Student: What surface does this binder cover on its target, the lysozyme inhibitor LprI-like N-terminal domain-containing protein from Rhodobacterales?

The target sequence is: MKSIAFAILAACAPLTATAQELVFSPRATESCLGSGADFRSCIGLSAEACVEDNGYATVVLSGCYGRELDWWDDRLNASYGFAIRYAKQADIDNASFAPSQEEALREMQRAWISFRDAKCAYARSHWGGGTGAGPAGVECLMRETAEQTWYIESMVTPG

The starting minibinder, 83 residues long, is: SEKRRELMKEFFDLLFLIEKSLSEYKEAKEALEEEAGEEAKEAAEEAKEAFKKYFNEFAEVLKQEPGDKDAKEFLKDVEEAFN

In silico complex, binder last:
Amino acid sequence: MKSIAFAILAACAPLTATAQELVFSPRATESCLGSGADFRSCIGLSAEACVEDNGYATVVLSGCYGRELDWWDDRLNASYGFAIRYAKQADIDNASFAPSQEEALREMQRAWISFRDAKCAYARSHWGGGTGAGPAGVECLMRETAEQTWYIESMVTPG
Amino acid sequence: SEKRRELMKEFFDLLFLIEKSLSEYKEAKEALEEEAGEEAKEAAEEAKEAFKKYFNEFAEVLKQEPGDKDAKEFLKDVEEAFN
Repeated sequence: MKSIAFAILAACAPLTATAQELVFSPRATESCLGSGADFRSCIGLSAEACVEDNGYATVVLSGCYGRELDWWDDRLNASYGFAIRYAKQADIDNASFAPSQEEALREMQRAWISFRDAKCAYARSHWGGGTGAGPAGVECLMRETAEQTWYIESMVTPG
Repeated sequence: SEKRRELMKEFFDLLFLIEKSLSEYKEAKEALEEEAGEEAKEAAEEAKEAFKKYFNEFAEVLKQEPGDKDAKEFLKDVEEAFN
């Protein structure tokens, strides 16, 4: 049962109302991750390829980074779900009276969502309401989500 | 620990690909029930084959960690959802 709450801000993605279709592929990110390259060097590659394919414009920037954000959110939810399984087993094995690993993981993720939203609101604020504010906010969300994915996957050890 | 980092990268890549292909399979099956035609059939077969491939690859990786109860439970759950 993978009942992982989505970490995504749903409000960042409704491009369907404007009916603009982007040519987007996650292959640049997927190939980078599969190549043995450093995980964090792979962040942003699909969004960058998307911008090259669709042209450099504000709506394209927001859309392309939004599409890679969606990809990282899906991956984060998969990794978080496994981390919850791992944490539950660890709690059974250790029978701790202190805050459980599962409780710590859930508390960390809730705090992370709040931090991500605040950090990216701060990033948007540097544009003073200019047209670059939207893309800056979406890119910030994408990078934070990818970094959290890296952290969770790094902390979980199968075995 | 370098060998463990490589195992972890492959492990989480496959875990994600299993979940993604399962989601695509379910979406394609729902489209078929709505009379979506040949494109939905091809999408369902492609997603089904991807799921089987990644499932088997994950099972092979798991042989290196035969006592991993959480990974075994994950495989059981995704197989049940697929069927």

Tutor: It covers a mostly helical surface, from target Trp71 to Gln89, plus a stretch near the C-terminus. There the target offers nonpolar side chains such as Phe82 and Val156 alongside charged ones such as Asp74, Arg75 and Arg85. The binder meets them mainly with helices 1 and 3. Every structure and outcome here is computed, and none is measured.

Student: Which binds more strongly, K69H+A71T or the starting design?

Tutor: The start is predicted to bind more strongly. Its Lys69 rests against target Gln89 and its Ala71 against target Phe82, while the variant has no reliable pose. Branched threonine may crowd a spot that suits alanine, but the two mutations cannot be separated here.

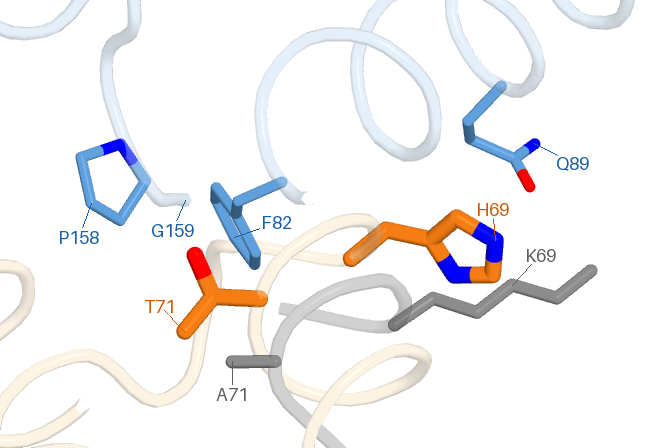
K69H+A71T laid onto the earlier pose, with old side chains gray, new ones orange, and target Phe82, Gln89, Pro158 and Gly159 blue. Each close-up shows one of several predicted models, with close polar atoms joined by dashes; some don't hold up in repeat predictions, and the text doesn't count them.

Student: Is L15Y+F74W tighter, looser or the same?

Tutor: Looser than the start, by prediction. Binder Leu15 lies against target Ala78 and Phe82, and binder Phe74 against target Arg85. Both replacements are bulkier and may fit poorly, though the variant cannot be placed well enough to tell.

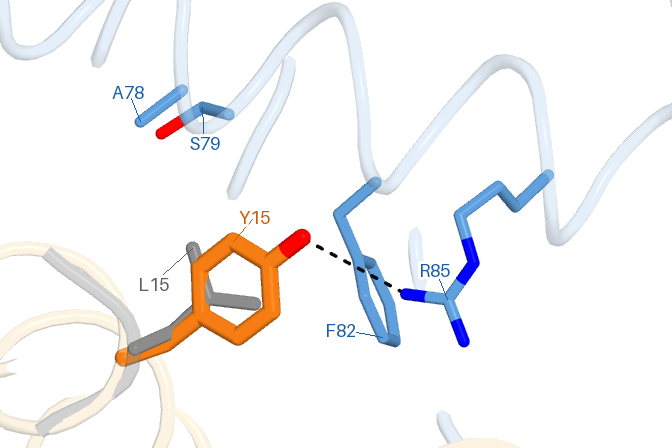
L15Y with target Ala78, Ser79, Phe82 and Arg85.

Student: Is F16D an improvement on the start?

Tutor: No, it is a large predicted step backward. Phe16, on binder helix 1, spans target Trp71, Asp74 and Arg75. The new contacts are uncertain, but aspartate presumably gives up that broad packing and brings a negative charge near target Asp74.

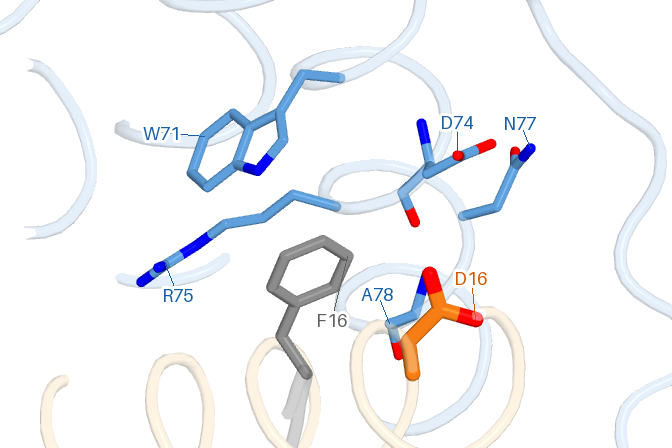
F16D laid onto the earlier pose, with target Trp71, Asp74 and Arg75.

Student: What happens to binding with A71F?

Tutor: It is expected to deteriorate relative to the start. Ala71, on binder helix 3, already touches target Phe82 with only a methyl side chain. No trustworthy pose emerges with phenylalanine, and there may simply be too little room for a ring.

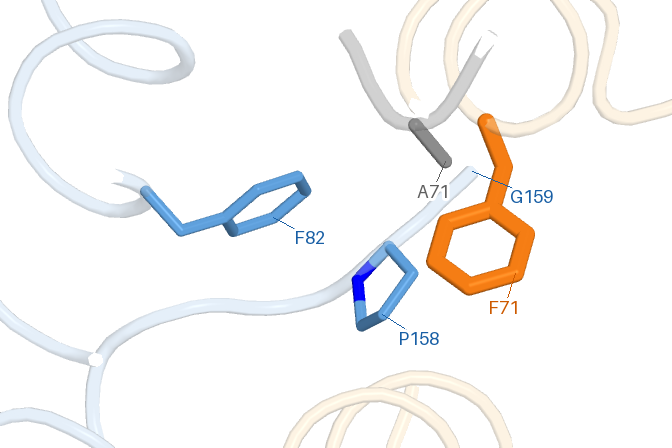
A71F laid onto the earlier pose, with target Phe82, Pro158 and Gly159.

Student: Is the binder worse after F74M?

Tutor: Yes, it is modelled as binding worse than the start. The flat ring of binder Phe74 may suit target Arg85 better than a flexible methionine does, since aromatic faces pair well with arginine. Where the methionine sits is unresolved.

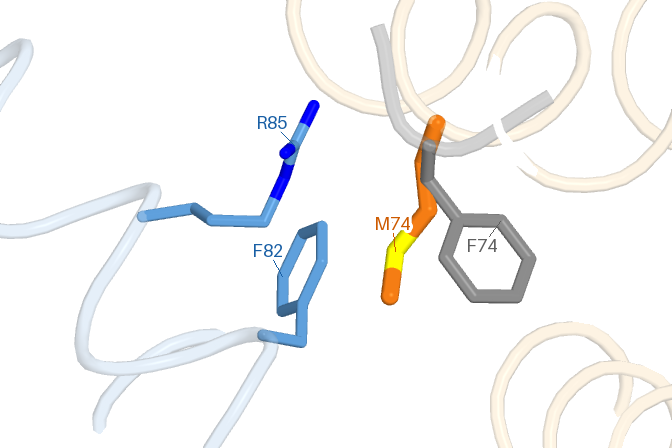
F74M with target Phe82 and Arg85.

Student: Which way does affinity move with D70P?

Tutor: Sharply upward in the prediction, making this the best design so far. On binder helix 3, Asp70 touches target Phe82, whereas Pro70 nestles against target Arg85, Tyr86 and Gln89. Elsewhere, binder Met8 gains target Tyr86 and Val156, and binder Phe58 reaches target Phe82. Binder Phe11 and Asp68 leave target Pro158, and Asp68 loses its hydrogen bond to the backbone of target Gly159.

Proline is often comfortable near the start of a helix, and trading a charge for its compact ring may let the binder settle differently against the target helix. D70P carries forward.

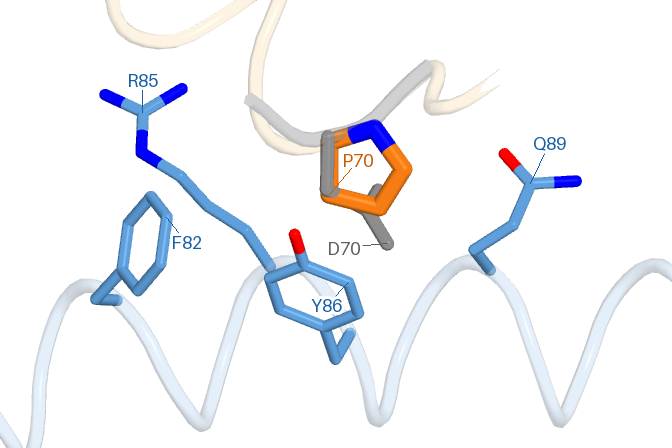
D70P with target Phe82, Arg85, Tyr86 and Gln89.

Student: How does F16K+P70F rank against the best design so far?

Tutor: The D70P design is predicted to be far stronger. The variant removes both the ring that covers target Trp71, Asp74 and Arg75 and the proline beside target Arg85, Tyr86 and Gln89. It has no dependable pose, and either change could be responsible.

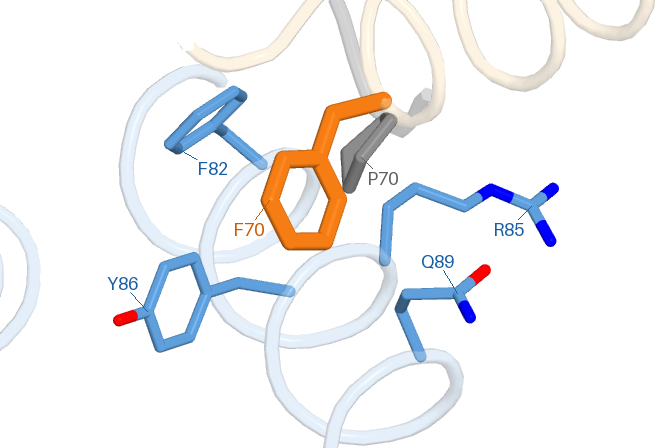
P70F with target Phe82, Arg85, Tyr86 and Gln89.

Student: What is the verdict on D13E+E19Y?

Tutor: Computed binding is about the same, so neither mutation is kept. On binder helix 1, Glu13 preserves the salt bridge that Asp13 makes with target Arg75, and Tyr19 touches target Ala78 as Glu19 does. The tyrosine ring finds no new partner.

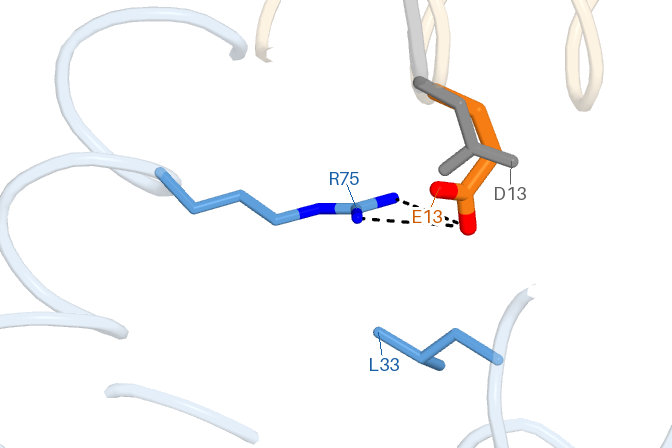
D13E with target Leu33 and Arg75.

Student: Does D13R+L15A improve on the best design so far?

Tutor: Yes, it is a predicted improvement. Binder Arg13 only grazes target Arg75, giving up the salt bridge, and binder Ala15 keeps leucine's contact with target Phe82 but not with Ala78. Binder Lys20 also loses a salt bridge to target Glu30. In return, binder Phe12 gains target Ala83 and binder Phe16 gains target Ala78.

Perhaps the smaller alanine lets those rings settle closer, though neither mutation can be credited alone. Both join D70P in the best design so far.

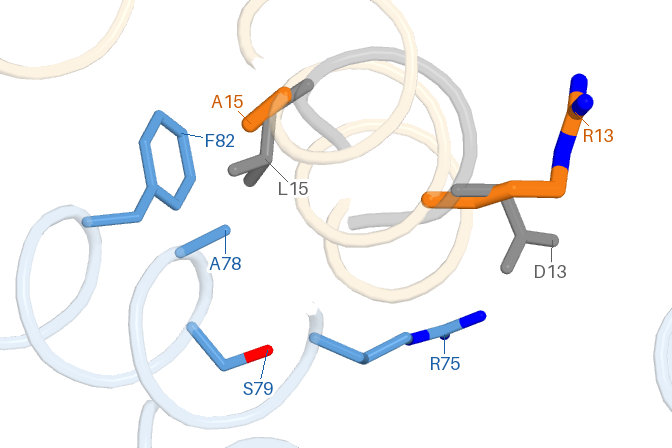
D13R+L15A with target Arg75, Ala78, Ser79 and Phe82.

Student: What happens when that design carries F74N?

Tutor: Predicted binding deteriorates. Binder Asn74 touches target Phe82 and Arg85, as Phe74 now does, and adds a hydrogen bond to Arg85, while binder Phe12 loses target Ala83. The hydrogen bond apparently fails to make up for a broad aromatic surface.

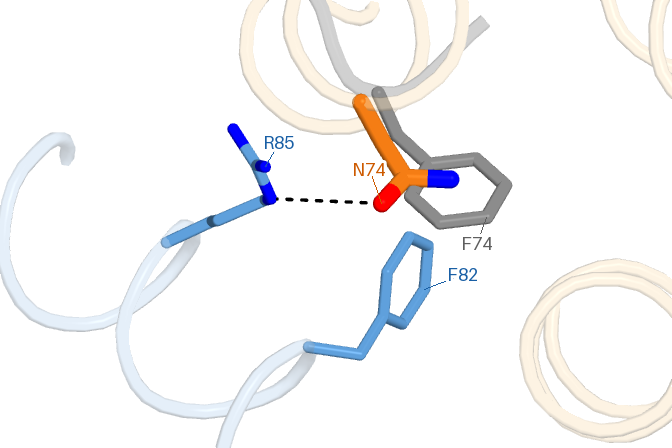
F74N with target Phe82 and Arg85.

Student: Does E73N make it a worse binder?

Tutor: No, it is expected to bind about the same, and the mutation is not kept. Position 73 on binder helix 3 only brushes target Arg85 as either glutamate or asparagine, so its charge seems to matter little.

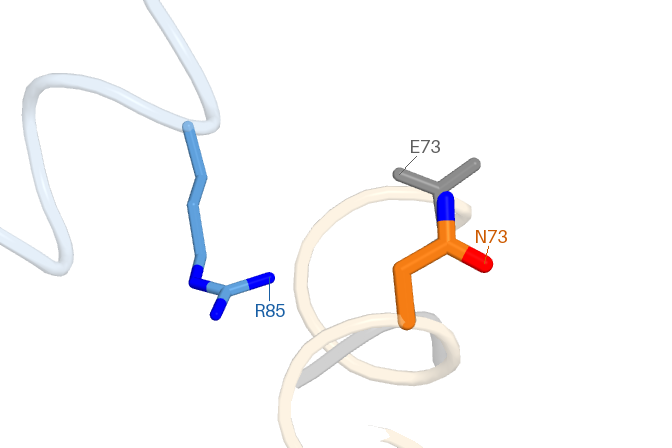
E73N with target Arg85.

Student: Where does affinity go with F16R+E19R?

Tutor: Steeply downward, as modelled. Binder Arg16 retains phenylalanine's contacts with target Trp71, Arg75 and Ala78 and forms a salt bridge with Asp74. Binder Arg19 leans on target Ala78, which Glu19 scarcely reaches, and binder Phe12 loses target Ala83. Losing the ring and adding positive charge near target Arg75 may outweigh the new salt bridge, but each mutation's share is unknown.

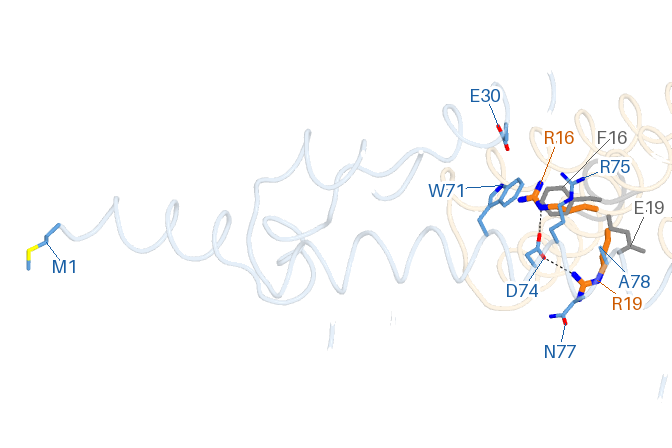
F16R+E19R with target Trp71, Asp74, Arg75 and Ala78.

Student: Which is stronger, M8L+F16N or the best design so far?

Tutor: The best design so far has the stronger predicted binding. Binder Leu8 keeps methionine's contacts with target Tyr86 and Val156 and adds Pro158. Binder Asn16 still touches target Arg75 and makes a hydrogen bond to Ser79, but loses Trp71, Asp74 and Ala78. That shrunken coverage is a plausible cause, although the leucine may contribute too.

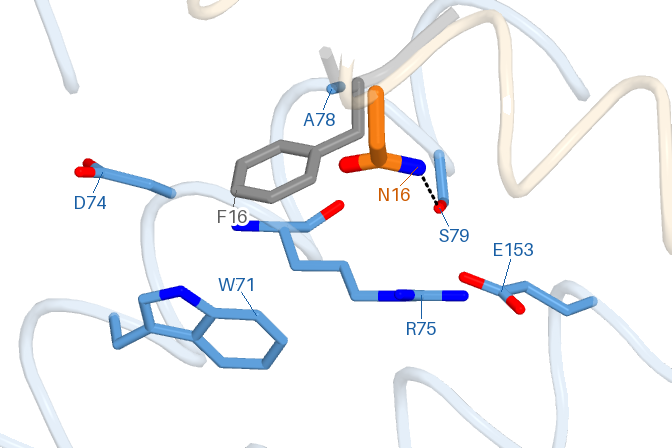
F16N with target Trp71, Asp74, Arg75, Ala78 and Ser79.

Student: Is binding tighter, looser or the same with A71V+V78M?

Tutor: Looser, according to the prediction. Binder Ala71 now just skims target Tyr86, while Val71 presses on target Phe82. Binder position 78 has no lasting target contact as valine or methionine. Binder Lys20 gains a salt bridge with target Asp74, but binder Phe12 loses target Ala83. Extra bulk at 71 may shift the binder, or Met78 may disturb its own packing.

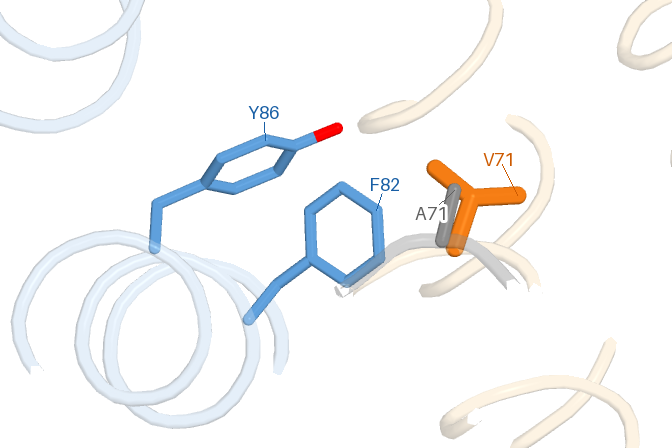
A71V with target Phe82 and Tyr86.

Student: Is K69H by itself an improvement on the best design so far?

Tutor: No, the two are predicted to be roughly equal, so lysine stays. Binder His69 makes only slight contact with target Gln89, where Lys69 rests against it, apparently at little cost. This points toward threonine as the trouble in K69H+A71T, though the surrounding design differs.

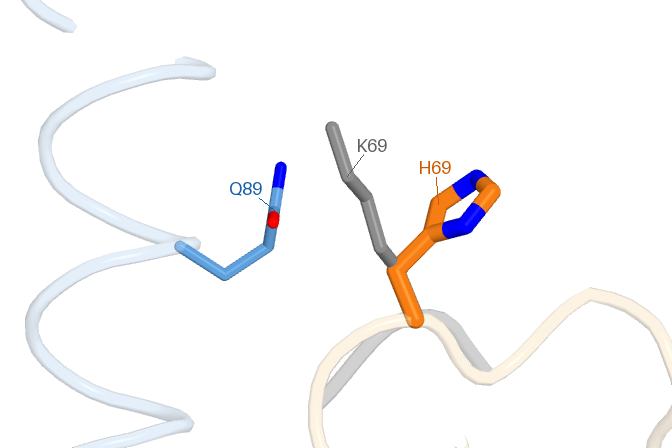
K69H with target Gln89.

Student: What does P70H+F74I do to binding?

Tutor: It is expected to weaken greatly. Binder Pro70 and Phe74 together cover target Phe82, Arg85, Tyr86 and Gln89, and the variant cannot be placed with confidence. Larger, polar histidine and branched isoleucine may both match that surface poorly.

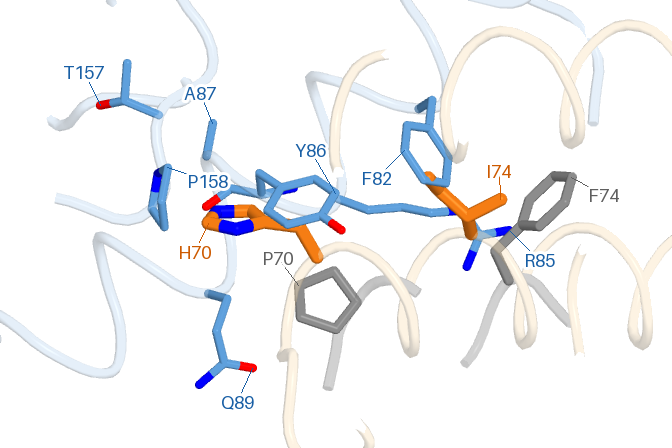
P70H+F74I laid onto the earlier pose, with target Phe82, Arg85, Tyr86 and Gln89.

Student: Is F74I+D77L worse than the best design so far?

Tutor: Yes, its computed binding is far worse. Target Arg85 has both the ring of binder Phe74 and a salt bridge from binder Asp77 as partners, and these aliphatic replacements supply neither. That double loss is a likely explanation, but no reliable pose is available to confirm it.

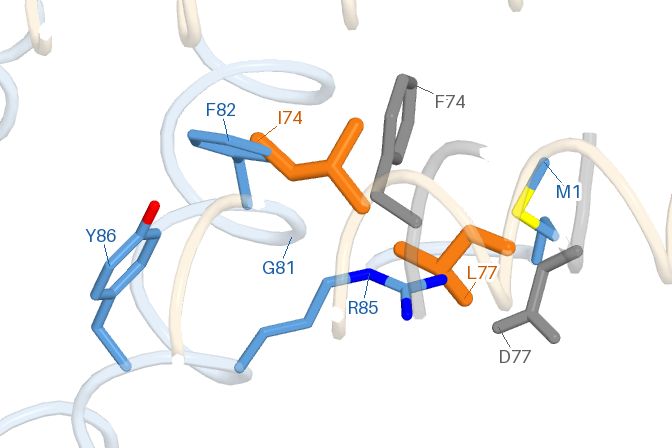
F74I+D77L laid onto the earlier pose, with target Phe82, Arg85 and Tyr86.

Student: Which direction does affinity take with E65N?

Tutor: Predicted affinity stays about level, and the mutation is not kept. This binder loop position has no steady contact with the target as either glutamate or asparagine, so there seems little to gain or lose.

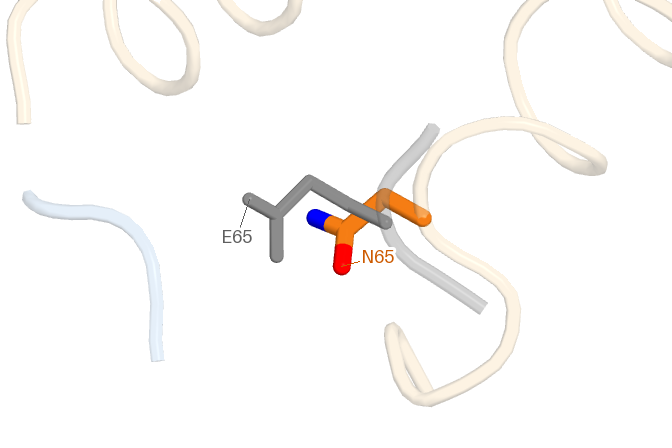
E65N, with no target residue close enough to be drawn.

Student: Which design is best overall?

Tutor: The one carrying D13R+L15A+D70P. It is predicted to bind far better than the start, and its interface is modelled with confidence.

Its sequence is: SEKRRELMKEFFRLAFLIEKSLSEYKEAKEALEEEAGEEAKEAAEEAKEAFKKYFNEFAEVLKQEPGDKPAKEFLKDVEEAFN

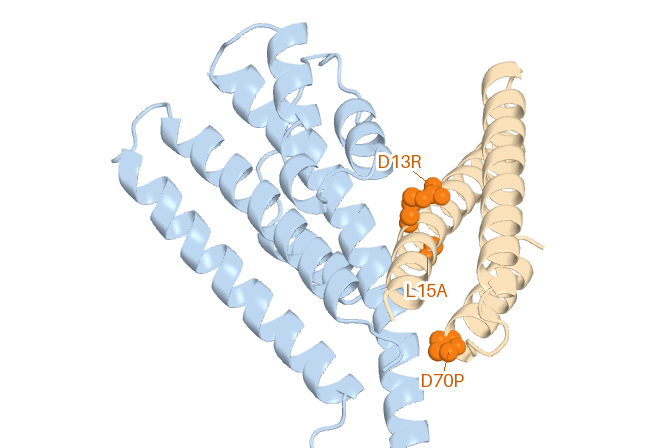
The whole final complex, with the target pale blue, the binder pale orange, and the side chains changed by D13R+L15A+D70P as orange spheres.

Student: So what does this target want from a binder?

Tutor: The predictions favor broad nonpolar packing along the target helix. On binder helix 1, Phe16 covers target Trp71, Asp74, Arg75 and Ala78. Binder Phe11, Phe12, Ala15, Phe58 and Phe74 surround target Phe82, and binder Met8 lies against target Tyr86 and Val156. The case for binder positions 11, 12 and 58 rests on contacts alone, since no design varies them.

On binder helix 3, the predictions favor proline at 70, a small residue at 71 and phenylalanine at 74. Binder Asp77 supplies a salt bridge to target Arg85, and Asp68, in the preceding loop, a hydrogen bond to target Tyr86. Binder Arg13 and Ala15 are favored as a pair, while positions 65, 69 and 73 tolerate the single mutations tried.

The predictions argue against charged or polar residues at binder position 16, extra bulk at 71, and replacing Pro70 or Phe74, though much of that evidence comes from paired mutations. In these designs, a new hydrogen bond or salt bridge is not predicted to repay the loss of a well-placed aromatic ring.